Side-chain requirements of a minibinder against MltG

The binding site on the bacterial endolytic transglycosylase MltG posed a problem of mixed chemistry. Leucine, methionine and tyrosine side chains lay among charged residues and exposed loop backbone, so a binder had to cover nonpolar surface while providing partners for polar groups that it displaced from water.

The target sequence was: MMLAQYQFETLSLDYSFADGKGLSHYDILKIASLIEKEAYIADERALISAVIHNRLDIDMALGIDAALCYFLDKWENDLTLTDLETDTEYNTRLYAGLPPTPICNTGLASIEAALHPADVEYLYFVVNDSEKHTHAFANTLEEHERNISETK

The starting minibinder, of 67 residues, was: QEVDEEELAAAGVRIYRRLRENGQSEENAKYRFRDFVFSRGYERLRKDAESAAELASRFQRILEEAQ

Co-folded model of the target and the binder:
């Protein structure tokens, strides 16, 4: 178990970005847990982090169903339309802001990505290769809808 | 499986209204509506671009009528 090493490494992390946005260390853990569930490949952690931070900056609901899955104890493929309307603060389609708690255990890499988002203006992402679990990113809804239509 | 477009749009409108009640701006709530209905209609949208544009226009009209 490498818990003590992770605690030592997180104590040396640079929280200046989070401090500047008024995000607590606990908020960073919430963000990291969302990144952990959404990013399958290492290269996308900072990009997904940027989307989350950019959405928070404009008070846009996060729309990350992984948080609702945590609350309902369900897999994403098992969510019904009724489930997606569940009135809980974990439903980031209904409430702006972060879920009330982290939604999973997080690794150091996801915490680092939460503290150091990519310097991009992306607000949207969608799976564009289900075998590689990579995403297409977009700044606008029109571009995002085009990305959805081009995924095969 | 396949999603009933009318049922999907109705759920999207309910989500939009809840976001507005919860203090989200009209612009952000409209975005969440379009993202919800468009991403869940994904398999139909993959068939051709004309269907995607028609679907997006129809969903926008449904939202405008529901306001």
């Amino acid at each position: 178990m490498m818990l003590a090493q992770y605690q030592f490494e997180t104590l040396s992390l640079d929280y200046s970005f989070a401090d500047g946005k008024g995000l607590s260390h606990y908020d960073i853990l919430k963000i990291a847990s969302l990144i952990e569930k959404e990013a399958y490949i290492a290269d996308e952690r900072a990009l997904i982090s940027a989307v989350i931070h950019n959405r928070l900056d404009i008070d846009m609901a996060l729309g990350i169903d992984a948080a609702l899955c945590y609350f309902l104890d369900k897999w994403e493929n098992d969510l019904t339309l009724t489930d997606l309307e569940t009135d809980t603060e974990y439903n980031t389609r209904l409430y702006a802001g972060l879920p009330p708690t982290p939604i999973c255990n997080t690794g150091l890499a996801s915490i680092e990505a939460a503290l150091h988002p990519a310097d991009v203006e992306y607000l949207y992402f969608v799976v564009n290769d289900s075998e590689k679990h990579t995403h297409a990113f977009a700044n606008t809804l029109e571009e995002h809808e085009r990305n959805i239509s081009e995924t095969k | 499986q396949e999603v009933d477009e009318e049922e999907l749009a109705a759920a999207g409108v309910r989500i939009y209204r809840r976001l507005r009640e919860n203090g989200q701006s009209e612009e952000n709530a409209k975005y969440r509506f379009r993202d919800f209905v468009f991403s869940r209609g994904y398999e139909r949208l993959r068939k051709d671009a004309e269907s995607a544009a028609e679907l997006a226009s129809r969903f926008q009209r449904i939202l405008e009528e529901a306001q």

All structures and effects on binding were computed predictions, and none was measured. Each variant was made from, and compared with, the best design so far, termed the reference. Mutations always refer to the binder.

1. With D35W in place, predicted binding fell sharply. The aspartate, on binder helix 2, had hydrogen-bonded to target H144, and the variant could not be placed reliably. The position probably suited a small polar group better than a bulky indole.

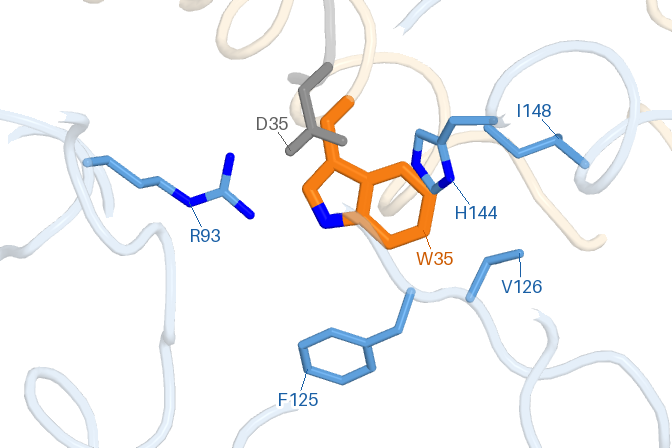
D35W is shown with the old side chain in gray, the new in orange, and target R93, F125, V126, H144 and I148 in blue. These views use one predicted model apiece and draw its polar contacts as dashes; the text follows the consensus of the predictions, so the two can differ.

2. The R18L mutant was expected to bind less avidly than the reference. On helix 1, R18 had formed a salt bridge with target D87 and rested against target L94. No dependable pose emerged for leucine, which suggested that nonpolar surface alone could not replace a long cationic side chain.

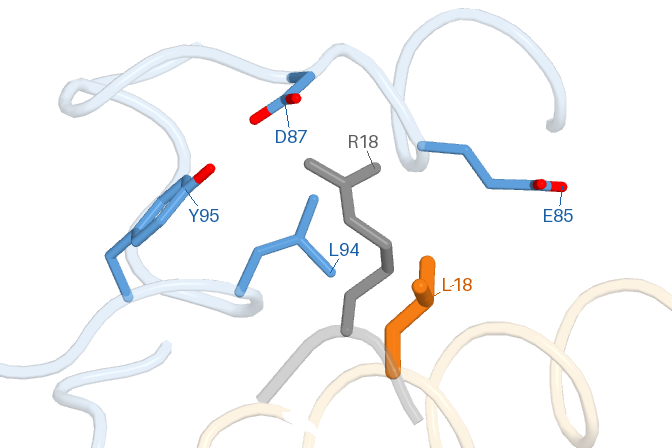
R18L is shown with target E85, D87, L94 and Y95.

3. Modelled binding with L19H+Y42F worsened. L19, on helix 1, had lain against target R93 and L94, and Y42, on helix 3, against target I148. The variant's placement was uncertain, and the effects of a polar imidazole and a missing hydroxyl could not be separated.

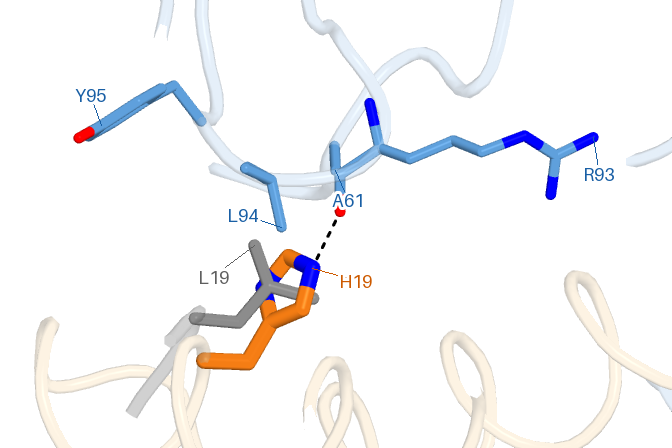
L19H is shown with target A61, R93, L94 and Y95.

4. Swapped into the reference, I15V+R18N impaired predicted binding. Both original helix 1 residues had touched target L94, with R18 also pairing with target D87. Shortening them may have uncovered that leucine, although no reliable model confirmed this.

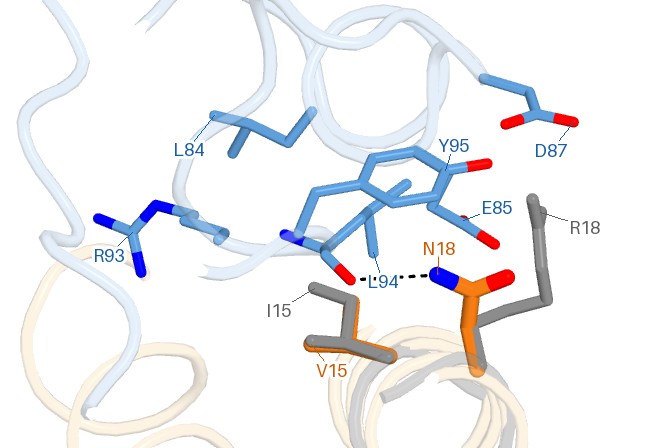
I15V+R18N is shown with target L84, E85, D87, R93, L94 and Y95.

5. According to the prediction, N28R made the binder worse at holding the target. Early in helix 2, N28 had hydrogen-bonded to the backbone of target I58 and D59 and contacted target M60. The variant had no well-defined pose; arginine was perhaps too long to reproduce the amide's close fit.

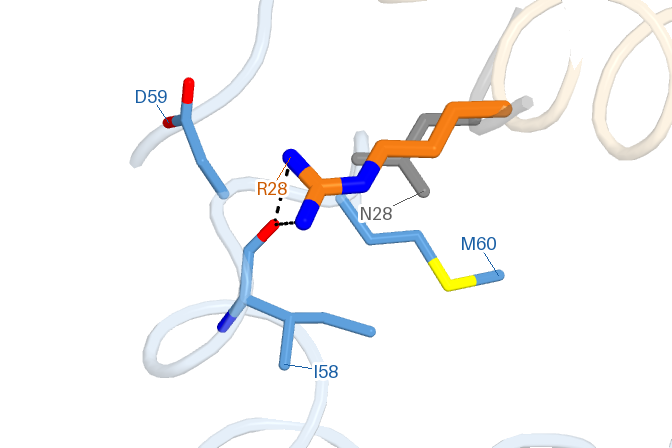
N28R is shown with target I58, D59 and M60.

6. For this binder, R46F was computed to be essentially binding-neutral and was not retained. On helix 3, phenylalanine preserved the contact with target K152 but gave up arginine's hydrogen bond to the backbone of target T151. That bond apparently contributed little.

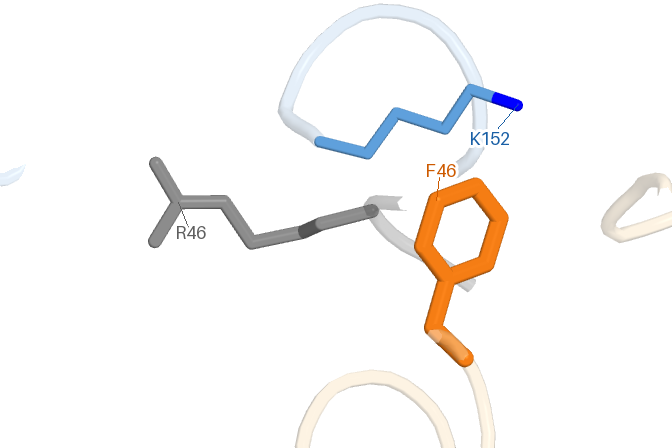
R46F is shown with target K152, the old binder being laid onto the new pose.

7. With N22R+Y31D in place, predicted binding rose markedly, and this variant became the reference. On helix 1, R22 kept the asparagine's hydrogen bond to the target L94 backbone and its packing against target Y95, while adding a salt bridge to target D87 and a hydrogen bond to Y95. On helix 2, Y31 had hydrogen-bonded to target R55 and touched target M60, Y124 and L141; the smaller D31 retained the Y124 contact and now hydrogen-bonded to it. Better polar pairing plausibly explained the gain, but neither mutation was tested alone.

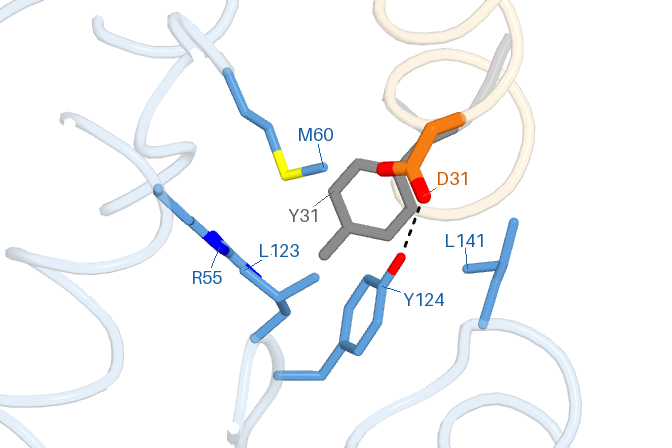
Y31D is shown with target R55, M60, L123, Y124 and L141.

8. The L8E+R18L mutant was expected to bind far less avidly than the new reference. On helix 1, L8 had only grazed target L81, whereas R18 had engaged target D87 and L94. No trustworthy pose was obtained. The loss agreed with variant 2, although the added carboxylate may have compounded it.

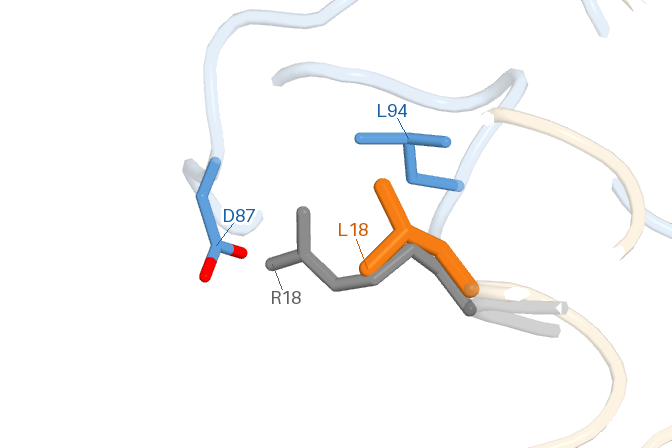
R18L is shown with target D87 and L94.

9. Modelled binding with L19A+Y42F worsened greatly. L19 had contacted target L94, and Y42 target I148 and S149, but the variant's contacts could not be established. Alanine probably removed useful nonpolar surface, yet Y42F was also present in variant 3 and could have contributed to both losses.

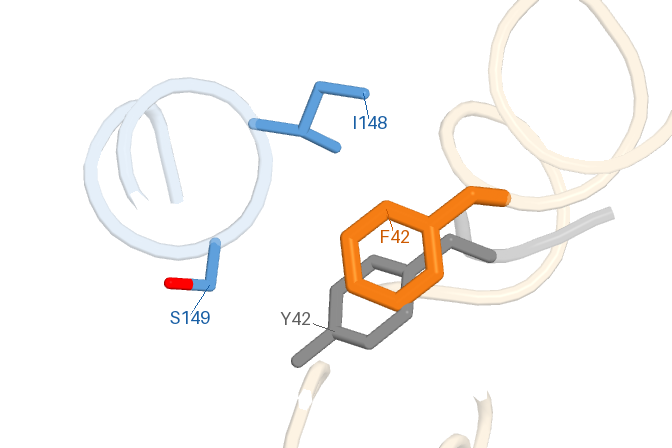
Y42F is shown with target I148 and S149.

10. Introduced into the reference, R32W+R34S severely impaired predicted binding. On helix 2, W32 removed a like charge near target R55 and spread across the target loop from M60 to G63, while S34 replaced a salt bridge to target E145 with a hydrogen bond. Meanwhile, binder N28 lost its bonds to the target I58 and D59 backbone, and binder Q24 a bond to D59. Accommodating the indole may have disturbed these polar anchors.

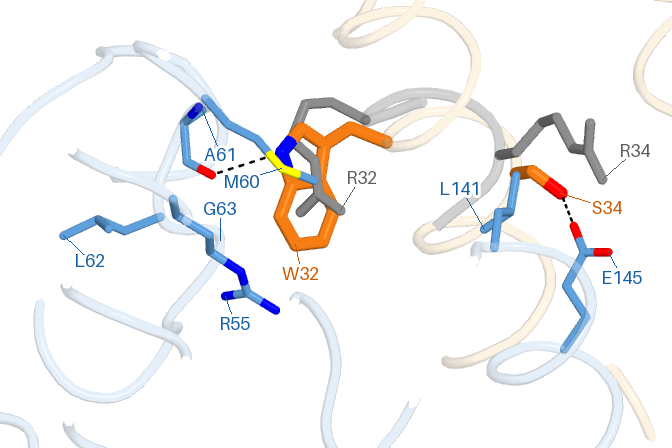
R32W+R34S is shown with target R55, M60, A61, L62, G63, L141 and E145.

11. According to the prediction, R14E+R22I made the binder much worse at holding the target. On helix 1, E14 put a carboxylate against target E85, formerly the arginine's salt-bridge partner. I22 still touched target Y95 but lost the bridge to target D87 and the hydrogen bonds to target L94 and Y95. Together, the mutations probably spoiled the charge match with this acidic patch.

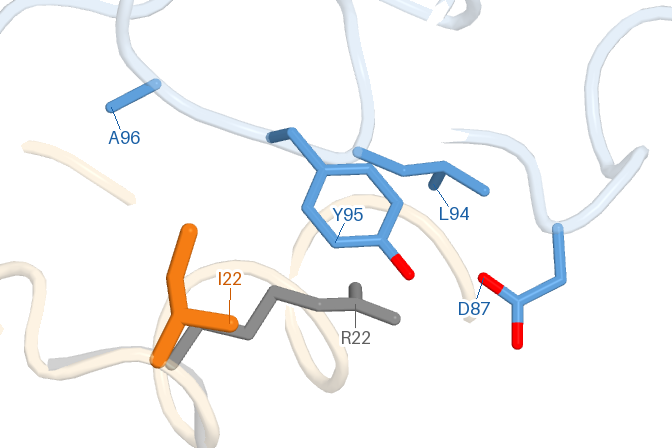
R22I is shown with target D87, L94, Y95 and A96.

12. For this binder, Q24E+R34E strongly hindered modelled binding. The loop residue Q24 had hydrogen-bonded to target D59, whereas E24 found no stable partner; E34 stayed against target L141 but could not pair with target E145. The binder shifted, and its R18 and R22 lost their bridges to target D87. Repulsion at either new carboxylate was a plausible cause.

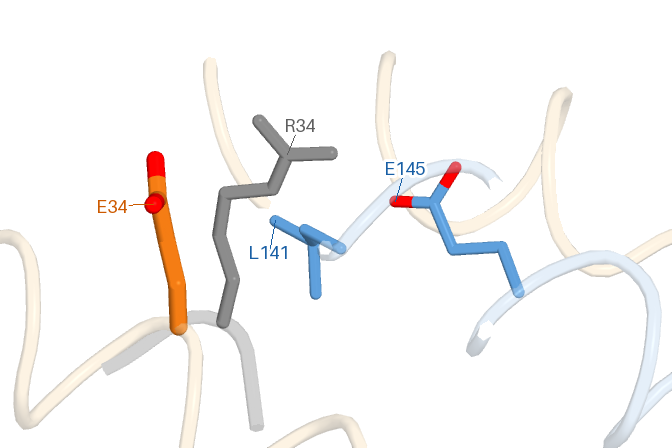
R34E is shown with target L141 and E145.

13. With R18K+R46H in place, predicted binding stayed about level, and the reference was kept. K18 maintained packing against target L94 without the bridge to target D87, perhaps dispensable now that the reference also reached D87 through R22. R46 had merely brushed target S149 and T151, and H46 made no persistent contact.

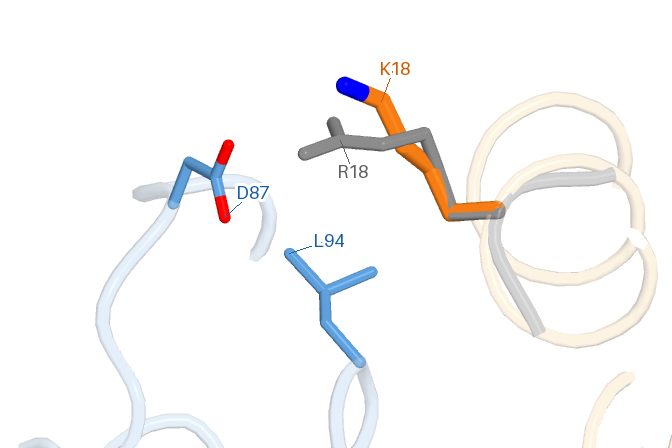
R18K is shown with target D87 and L94.

14. The Q24N+D31E mutant was expected to bind less avidly than the reference. The shorter N24 lost glutamine's hydrogen bonds to target D59, while E31 kept the bond to target Y124 and added contacts with target M60 and L141. Insufficient reach at position 24 seemed the likelier cause, though it was not isolated.

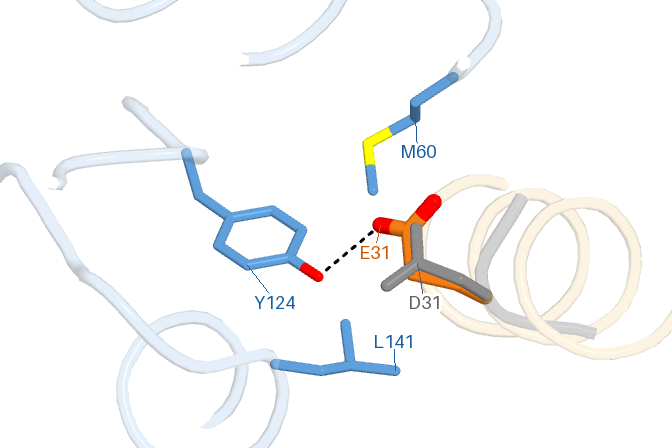
D31E is shown with target M60, Y124 and L141.

15. Modelled binding with I15K+S39W worsened substantially. I15 had rested on target L94, and S39, on helix 2, had lightly touched target R93 and I148. The variant could not be positioned with confidence. Either a charge against the leucine or crowding by the indole might have been responsible.

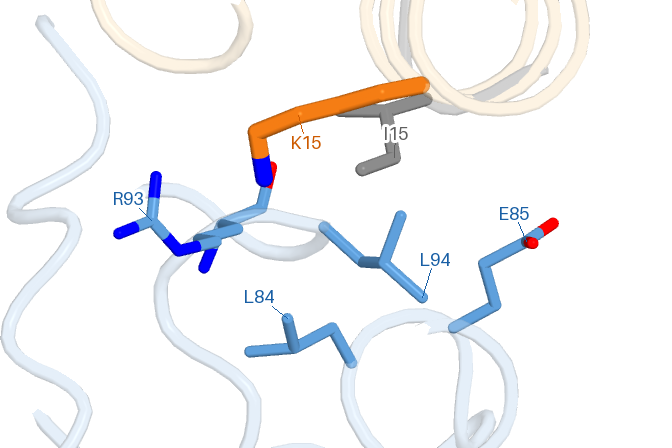
I15K is shown with target L84, E85, R93 and L94, the variant being laid onto the earlier design's pose.

16. Swapped into the reference, R34W boosted predicted binding and was carried forward. Tryptophan kept the contact with target L141 and relinquished the salt bridge to target E145, suggesting that covering the leucine mattered more than pairing charges. Elsewhere, binder E7 reached target L81, binder D31 reached target M60, and binder R32 hydrogen-bonded to the target A61 backbone, although binder F38 and Y42 left target I148.

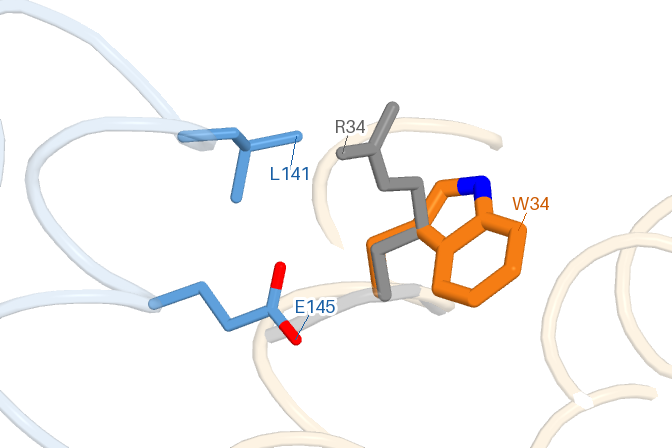
R34W is shown with target L141 and E145.

17. According to the prediction, N28Y+R40L made the binder far worse at holding the target. Y28 exchanged the backbone bonds at target I58 and D59 for a bond to the target L94 backbone. L40, on helix 2, kept the contact with target L84 and added target R93. The binder moved, and its R22 lost its own bond to L94, possibly because tyrosine did not fit the asparagine's site.

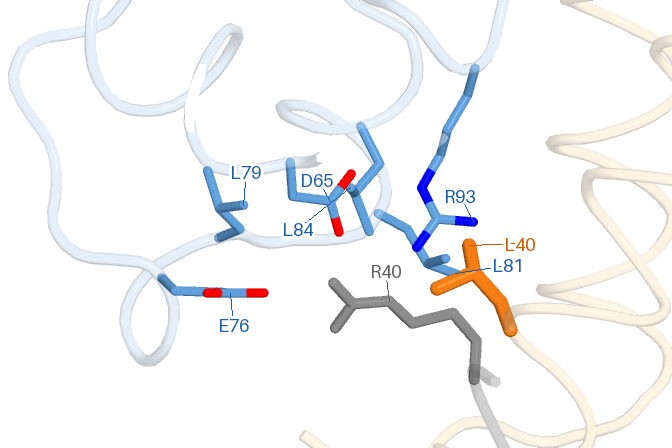
R40L is shown with target D65, E76, L79, L81, L84 and R93.

18. For this binder, N28Y+W34R hindered computed binding. R34 regained the bridge to target E145. Y28 remained against target M60 but bonded to the backbone of target A61 instead of I58 and D59, and binder Q24 also lost its bonds to D59. Reversing the favorable R34W could itself have explained the decline, leaving the tyrosine's share uncertain.

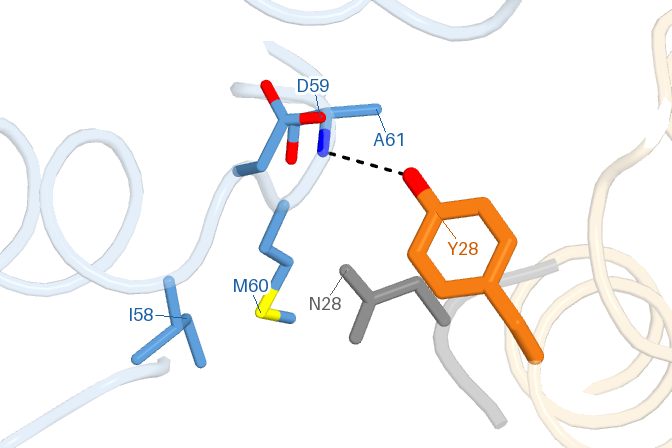
N28Y is shown with target I58, D59, M60 and A61.

19. With Y42R in place, predicted binding fell. Y42 had only skimmed target E145, whereas R42 lay against target T151. Binder S39 lost a hydrogen bond to target R93, and binder E7 and E43 lost contact with target L81 and S149, respectively. The local contacts did not explain the decline, though these indirect losses might have.

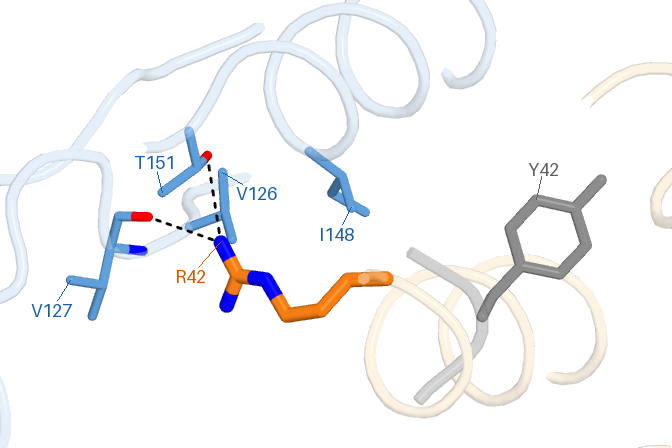
Y42R is shown with target V126, V127, I148 and T151, the old binder being laid onto the new pose.

The best design was variant 16, which carried N22R+Y31D+R34W. Its interface was modelled with confidence, and it was predicted to bind far better than the starting design.

Its sequence was: QEVDEEELAAAGVRIYRRLRERGQSEENAKDRFWDFVFSRGYERLRKDAESAAELASRFQRILEEAQ

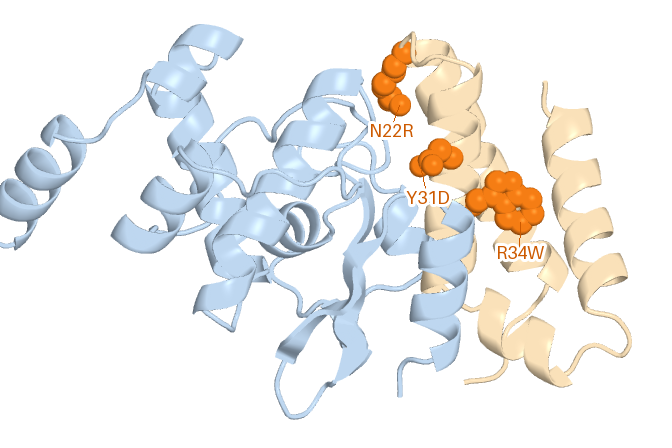
The final complex is shown with the target in pale blue, the binder in pale orange and the side chains of N22R+Y31D+R34W as orange spheres.

On binder helix 1, the predictions favored long cationic side chains at positions 14, 18 and 22, facing target E85, D87, L94 and Y95, with nonpolar I15 and L19 covering target L94. Against the target's I58 to M60 segment, they favored neutral amides of the appropriate length, binder Q24 and N28. On helix 2, they favored D31 at target Y124, a large aromatic residue at position 34 against target L141, and D35 between target R93 and H144. Binder position 46 tolerated change.

The predictions disfavored leucine at binder position 18, tryptophan at 35 and arginine at 28 or 42. Paired mutations argued more tentatively against placing carboxylates beside target acids, shortening residues 15, 19 or 24, and adding bulk that gained contact at the expense of hydrogen bonds to the target backbone.